Mutations in a nanobody directed at dephospho-CoA kinase

The nanobody covers two largely helical patches on dephospho-CoA kinase from Salisediminibacterium. One sets hydrophobic side chains among charged ones, and the other is mostly polar, mixing acidic residues with arginines and alanines. All structures and outcomes described here come from computation, and none from an assay.

The target sequence is MIIGLTGGIGTGKSTVSKMMRGFDWVVVDADVIARQVVEPHEPAFEAIVEAFGDDIVSEETGTINREKLGRIVFDDEEKRERLNSIVHPAVREAMKAEAEEAKDYGAEVVVMDIPLLIESDLFHMVERTVLVYAPEEQQIERVMERNGLTEDEVRARLRAQLPIEEKKQRVDDVIDNSGSLEELEAEVSAYVETIHNLLA

The starting binder sequence is QVQLQESGGGLVQAGGSLRLSCAASGSLSSSFEVGWYRQAPGKQREFVAISIRGRTGYAGSVKGRFTISRDNAKNTVYLQMNSLEPEDTAVYYCNVGFEWGDYWGQGTQVTVSA

A model of the two together, with the target as the first chain:
């Protein structure tokens, strides 16, 4: 079973993802893969260098100079579309391949950890969705504490995204992170048990 | 080089209005995060407004008075500032971000006199 894991800012999705790995669920992290597919010797890296030239490779690190590449594609929409046509399919294919590899090694559950699953309309990549939920006021409090942002900035950023209560209505399952860490562990453990019973 | 050029600042009396513009050297996509920040003398830069994928958000101190908008055909971001107060006096900065970059303008001074 492929489960899409998503959340909102300050809901604690990364904590839930870590707990799921503790239950031997395989987690495929979209943000990690997005960095990996453009590393040296990857097919997407080679395609980018072929398309944009060697000047966008850092002589110091051998990696893509993201500042140079960013400037080039910001100024030229056609080049930006070309870059996206290389990178976006590479990310999707790498996520699928990692999920298939995990299944080949006997994984019953693969989690695709996708922060913007709903906003990016990526439901077609997964079989079941779960939201890490926290009430809006807790999202605000946690982001203020973690990131040192003012309440005003956090509220503005929340307003620029899909509200958590709307996200809750668009997923199959909810893991409630409105309580303590111990309560969250119990929520995750119960969810894991529920999914395993569905597969049985 | 990516260039964001702000304009439209100046001196205005309290209660007045200004419209700031930020001309981008490149094409603005609806998926780009665009925003406005400001910095008063001796203070840290603070958030004013953000727009991404058709949604907007504002700092509480400017909500209802300021409106962010964009004209992607002109590669320009706007900040309409109404009912200006002396506390709005600052240098205003345009910001544009996407997966491959995060860019700032040089700033435009807004001064609101009593």
């Amino acid at each position: 079973m492929i489960i899409g894991l998503t959340g909102g800012i300050g809901t604690g999705k990364s904590t839930v993802s870590k707990m799921m790995r503790g239950f031997d669920w395989v987690v495929v992290d979209a943000d990690v893969i997005a960095r990996q597919v453009v590393e040296p010797h990857e097919p997407a890296f080679e395609a980018i260098v072929e398309a944009f030239g060697d000047d966008i490779v850092s002589e110091e690190t051998g990696t893509i100079n993201r500042e140079k590449l960013g400037r080039i594609v910001f100024d030229d929409e056609e080049k930006r579309e070309r870059l996206n046509s290389i990178v976006h399919p590479a990310v999707r294919e790498a996520m699928k391949a990692e999920a298939e590899e995990a299944k080949d090694y006997g994984a019953e559950v693969v989690v695709m950890d996708i922060p913007l699953l709903i906003e990016s309309d990526l439901f077609h990549m997964v079989e079941r969705t779960v939201l890490v939920y926290a009430p809006e006021e807790q999202q605000i409090e946690r982001v203020m504490e973690r990131n040192g942002l003012t309440e005003d900035e956090v509220r503005a950023r929340l307003r620029a995204q899909l509200p958590i209560e709307e996200k809750k209505q668009r997923v199959d399952d909810v893991i409630d992170n409105s309580g303590s860490l111990e309560e969250l562990e119990a929520e995750v453990s119960a969810y894991v048990e529920t999914i395993h019973n569905l597969l049985a | 080089q990516v260039q964001l050029q702000e304009s439209g600042g100046g001196l205005v009396q309290a209660g007045g209005s200004l419209r700031l513009s930020c001309a981008a050297s490149g094409s603005l996509s609806s998926s780009f995060e665009v925003g406005w920040y400001r910095q008063a003398p001796g203070k840290q830069r603070e958030f004013v407004a953000i727009s991404i994928r058709g949604r907007t958000g504002y700092a509480g101190s400017v909500k209802g008075r300021f409106t962010i908008s964009r004209d992607n055909a002109k590669n320009t971001v706007y900040l309409q500032m109404n009912s200006l107060e002396p506390e709005d006096t600052a240098v205003y900065y345009c910001n544009v971000g996407f997966e491959w970059g995060d860019y700032w303008g040089q700033g435009t001074q807004v001064t609101v006199s009593a």

Residues are numbered sequentially along each chain, without an antibody numbering scheme. Initially, the binder's Phe32 in CDR1 and Val96, Phe98 and Tyr103 in CDR3 gather around target Phe74 on the first patch. On the second, binder Glu33 and Tyr37 engage target Arg157, with CDR2 alongside. Each mutant is built on, and compared with, the baseline, meaning the best design so far.

Ser31→Val alters a CDR1 residue that has no steady contact with the target. If it is introduced, binding is predicted to improve, and this mutant becomes the baseline. The valine makes no steady contact either, but binder Gln3 replaces Val2 against target Arg71 and Phe74, and the backbone of binder Ser27 gains a hydrogen bond to target Arg80. Any benefit is presumably indirect, perhaps through the shape of the loop.

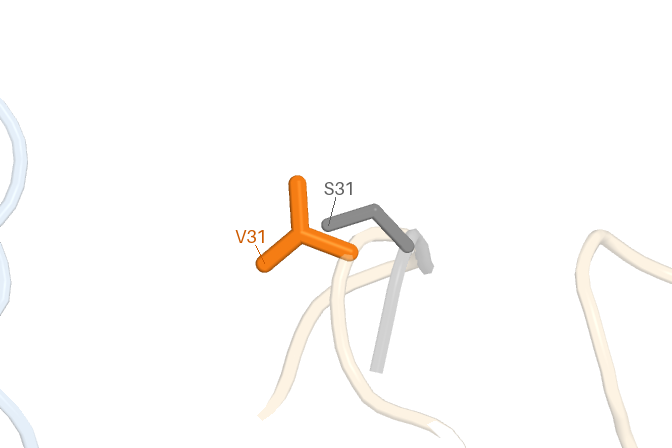
Ser31→Val, with the old side chain gray and the new one orange; target residues, blue in the close-ups, are too distant to be drawn here. In every panel, a dashed line is a polar contact in that particular model; the text follows the consensus of the predictions, so the two can differ.

Tyr103→Ile replaces a CDR3 ring that rests on target Phe74 and hydrogen-bonds to the backbone of Gly70 and Arg71. With it in place, the modelled binder falls far short of the baseline. Isoleucine touches Arg71 and Phe74 but not Gly70, and binder Phe32 loses its hold on target Phe74 and Arg80. A short, branched side chain probably covers this surface less well than a flat ring.

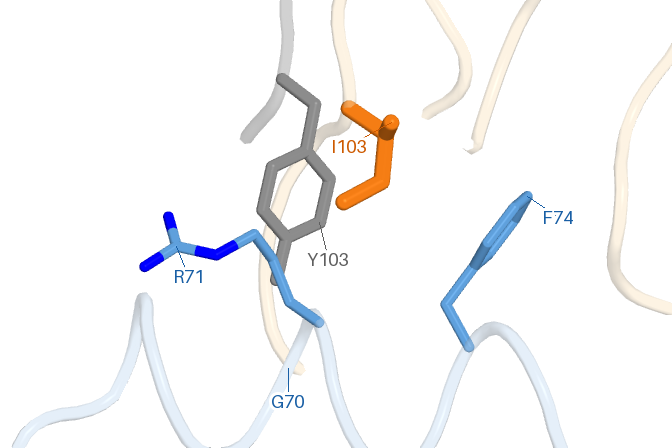
Tyr103→Ile beside target Gly70, Arg71 and Phe74.

Tyr58→Ser shrinks a CDR2 residue that only grazes target Asp152, Ala156 and Arg159. The model indicates a much weaker interface. Serine brushes Ala156 alone, and the hydrogen bond that binder Glu99 makes to target His88 in the baseline disappears. The faint local contacts do not explain so large a loss.

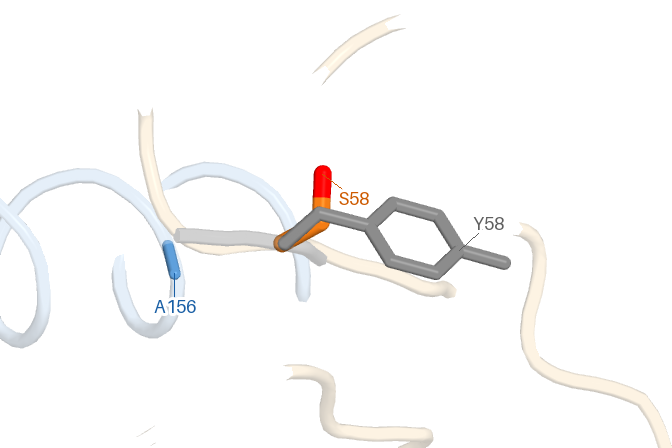
Tyr58→Ser beside target Ala156.

Phe32→Asn/Glu99→Arg changes both the CDR1 ring lying against target Phe74 and Arg80 and the CDR3 acid bonded to target His88. Together the mutations push predicted binding sharply downward, and the binder cannot be placed with confidence. Removing a hydrophobic contact and reversing a charge near target Arg66 could each be costly, but their effects cannot be separated.

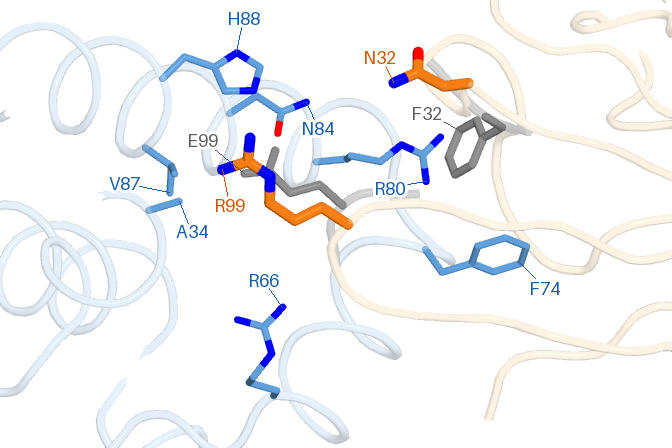
Phe32→Asn/Glu99→Arg with target residues including Arg66, Phe74, Arg80 and His88.

Arg53→Pro affects a CDR2 residue in marginal contact with target Leu116, Glu119 and Ser120. The binder bearing it is expected to hold the target far less well than the baseline, and no reliable complex emerges. With so little contact to lose, the cause may be proline itself, which restricts the backbone and could distort the loop.

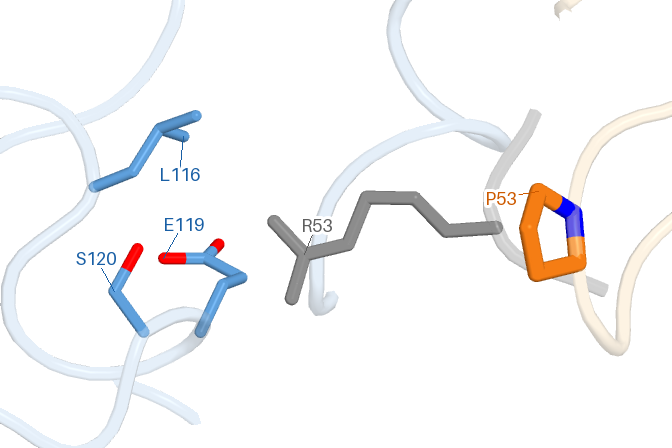
Arg53→Pro near target Leu116, Glu119 and Ser120.

Phe98→Ser removes a CDR3 ring nestled against target Gly70, Val73, Phe74 and Arg80. If this mutation is made, predicted binding weakens greatly, and the binder's position becomes uncertain. A small polar side chain would leave this largely nonpolar site unfilled, which suggests that Phe98 is an anchor.

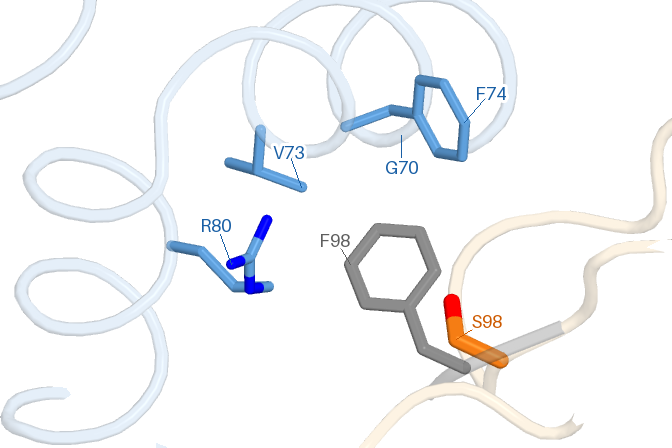
Phe98→Ser among target Gly70, Val73, Phe74 and Arg80.

Tyr103→Met puts a flexible chain where the binder's tyrosine meets target Gly70, Arg71 and Phe74. With it in place, the binder is predicted to underperform the baseline, though less severely than with isoleucine. Methionine likewise touches only Arg71 and Phe74; binder Phe32 again disengages, and binder Trp100 leaves target Leu69. Methionine may adapt to the surface better than isoleucine while still being a poor substitute for a ring.

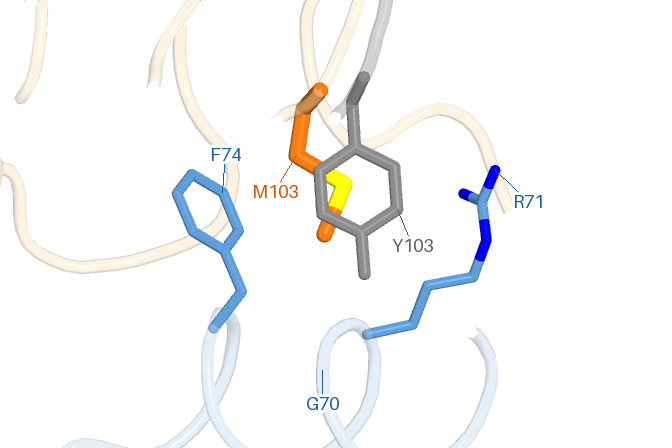
Tyr103→Met beside target Gly70, Arg71 and Phe74.

Tyr58→Gln/Tyr103→Glu exchanges two binder tyrosines, one skimming the helix around target Ala156 and the other engaging target Gly70, Arg71 and Phe74. According to the model, the pair greatly weakens the interface, leaving no dependable binding arrangement. A carboxylate seems ill suited to lie against Phe74, even with Arg71 close by, but the glutamine may also contribute.

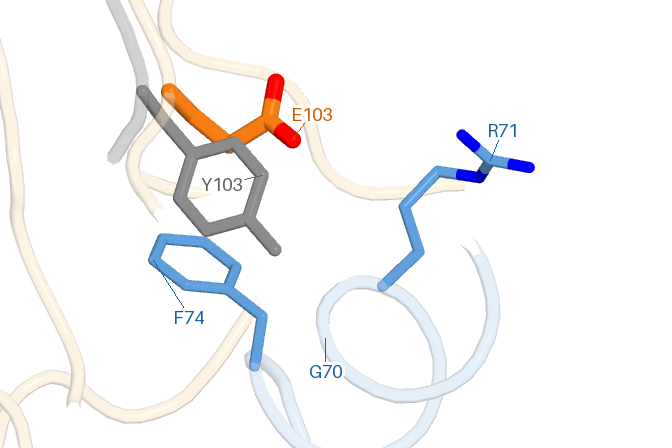
The Tyr103→Glu mutation of the pair, beside target Gly70, Arg71 and Phe74.

Ser27→Val/Thr56→Asn alters a CDR1 serine hydrogen-bonded to target Glu77 and, through its backbone, to Arg80, along with a CDR2 threonine at the edge of target Arg159. The combination drives computed binding steeply down. Valine keeps the backbone bond but merely rests against Glu77, asparagine scarcely reaches Arg159 and Ala160, and binder Glu99 loses its bond to target His88. Trading a hydroxyl for a nonpolar group beside an acid is a plausible cost, although neither mutation is isolated.

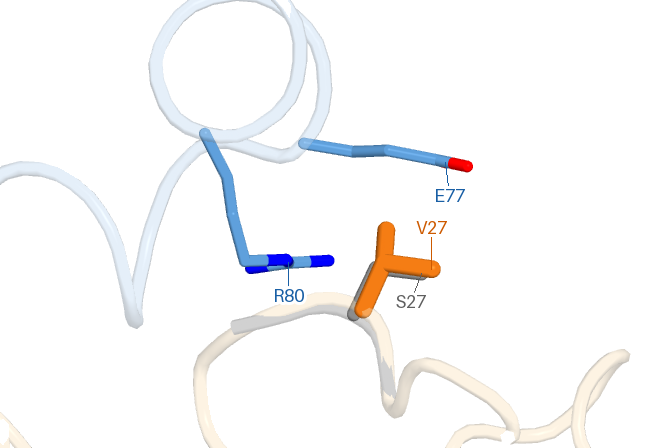
The Ser27→Val mutation of the pair, beside target Glu77 and Arg80.

Tyr103→Phe removes the hydroxyl from the binder ring that lies on target Phe74 and hydrogen-bonds to the Gly70 and Arg71 backbone. The binder bearing it is predicted to hold the target better than the baseline, and takes its place. Phenylalanine packs against all three residues without those bonds, and binder Trp100 gains a hydrogen bond to target Asn84. Set beside isoleucine and methionine, this implies that the ring matters and the hydroxyl is dispensable.

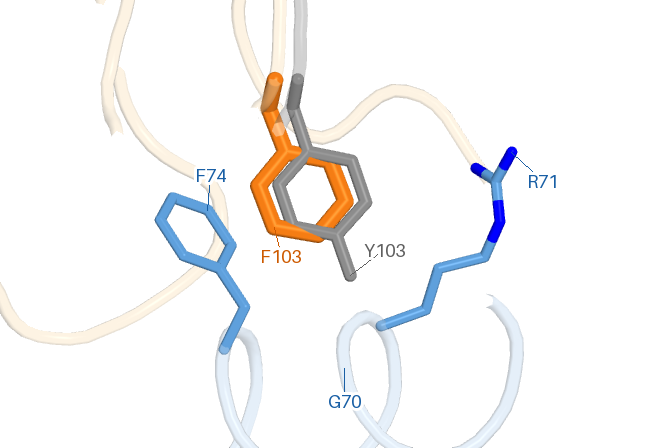
Tyr103→Phe beside target Gly70, Arg71 and Phe74.

Gly57→Pro changes a CDR2 residue that lightly touches target Ala156. If it is introduced, binding is expected to weaken markedly. Proline adds packing against Ala156 and Arg159, but the salt bridge from binder Glu33 to target Arg157 is lost, as is the hydrogen bond from binder Tyr37 to target Glu153. The rigid ring probably shifts this side of the binder, sacrificing more than it gains.

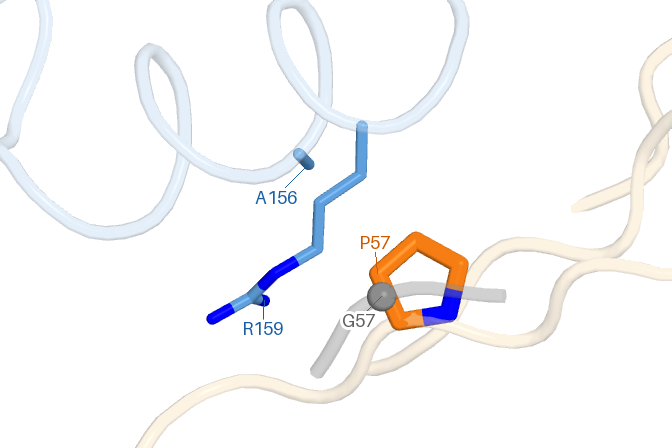
Gly57→Pro beside target Ala156 and Arg159.

Arg55→Lys swaps one basic residue for another where CDR2 grazes target Arg159 and Ala160. With it in place, the modelled binder roughly matches the baseline, which is retained. Lysine settles more closely against both residues, while in CDR1 Ser30 gains a bond to target Arg80 and Phe32 loses its contacts. The conserved charge at a peripheral position may explain why so little changes overall.

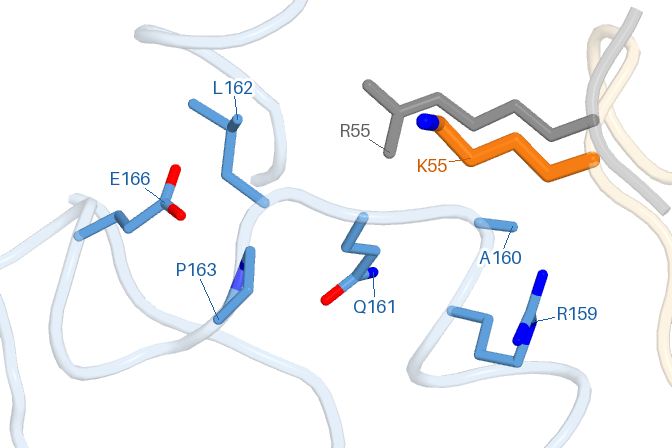
Arg55→Lys with target Arg159, Ala160 and their neighbours.

Ser27→Tyr enlarges a CDR1 residue that, in the current baseline, only brushes target Phe74, Glu77 and Arg80. The model points to a weaker interface. Tyrosine leans on Glu77 alone, and no contacts change elsewhere. A bulky ring may gain little from this charged rim, but the contacts do not clearly account for the decline.

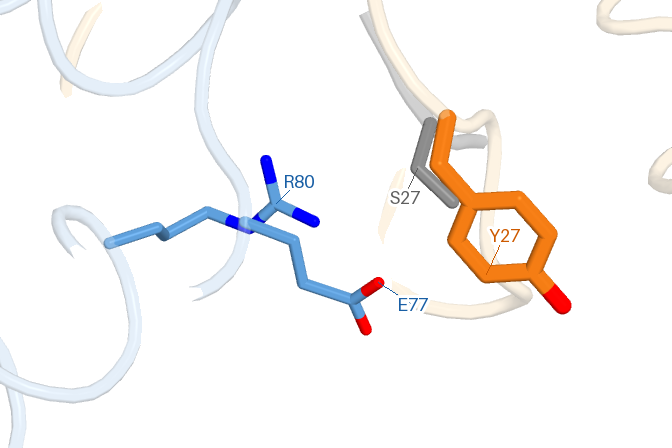
Ser27→Tyr beside target Glu77 and Arg80.

Glu99→Ser shortens and neutralizes the CDR3 residue that hydrogen-bonds to target His88. This sends predicted binding far downward. Serine makes only a glancing contact with target Arg66, and the adjacent binder Trp100 loses both its packing on target Val73 and its bond to Asn84. The long acidic side chain therefore seems to hold the loop where the tryptophan can seat properly.

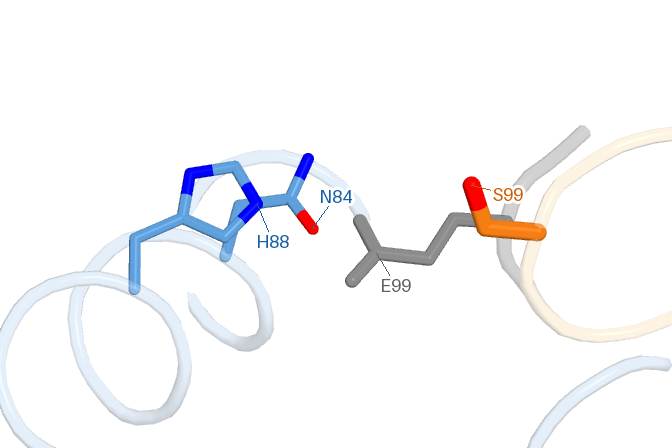
Glu99→Ser near target Asn84 and His88.

Gly26→Phe/Phe32→Tyr modifies two CDR1 residues, a glycine just within reach of target Phe74 and Asp75 and the ring packed against Phe74 and Arg80. The binder bearing both is predicted to bind far worse than the baseline and has no trustworthy placement. The added phenylalanine could crowd the loop, or the new hydroxyl could be unwelcome at the interface; this mutant cannot distinguish the two.

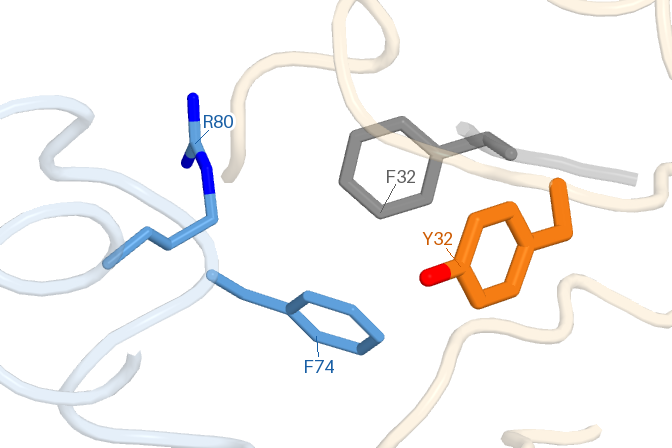
The Phe32→Tyr mutation of the pair, beside target Phe74 and Arg80.

Gly57→Asp/Tyr58→Glu places two acids in CDR2, where the glycine grazes target Ala156 and the tyrosine now has no steady contact. If both are introduced, binding is predicted to improve, and the pair is kept. Asp57 packs against Ala156 and Arg159 and forms a salt bridge with the latter, whereas Glu58 makes no lasting contact. Unlike proline at 57, the pair preserves the bonds of binder Glu33 and Tyr37. Negative charge plausibly suits this arginine-bearing helix, though neither mutation is tested alone.

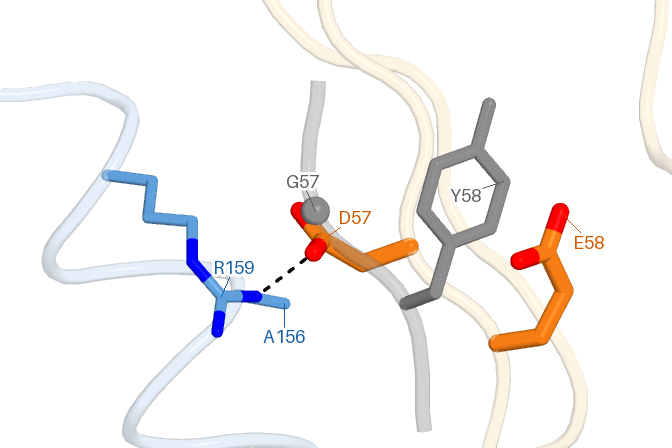
Gly57→Asp/Tyr58→Glu beside target Ala156 and Arg159.

The best design overall thus carries Ser31→Val/Gly57→Asp/Tyr58→Glu/Tyr103→Phe. It is predicted to bind far better than the starting nanobody, with a confidently modelled interface.

Its sequence is QVQLQESGGGLVQAGGSLRLSCAASGSLSSVFEVGWYRQAPGKQREFVAISIRGRTDEAGSVKGRFTISRDNAKNTVYLQMNSLEPEDTAVYYCNVGFEWGDFWGQGTQVTVSA

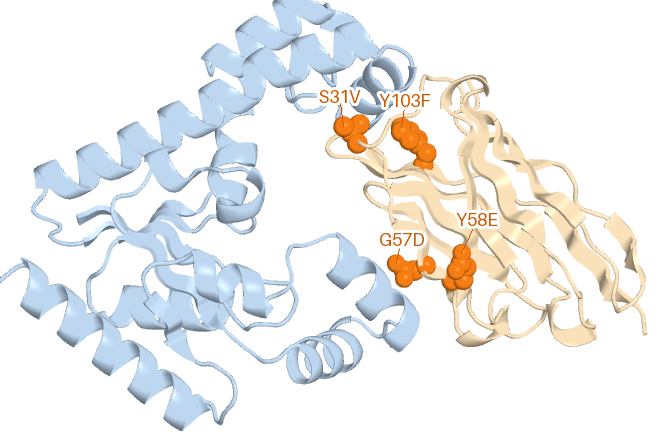
The final complex, with the target pale blue, the binder pale orange and the side chains that differ from the start as orange spheres.

On the first patch, the predictions favor aromatic binder residues around target Phe74, above all phenylalanine at 98 and 103, with Phe32 in a less certain supporting role. They also favor glutamate at binder position 99, bonded to target His88, beside Trp100, which covers target Arg66, Val73, Leu83 and Val87. Valine is preferred to serine at binder position 31, apparently for indirect reasons.

On the second patch, the predictions favor polar and acidic partners: binder Glu33 and Tyr37 for target Arg157 and Glu153, and Asp57, accompanied by Glu58, for target Arg159. Binder position 55 accepts either arginine or lysine. The binder changes they disfavor are proline at 53 or 57, serine at 58, 98 or 99, an aliphatic side chain at 103 and tyrosine at 27.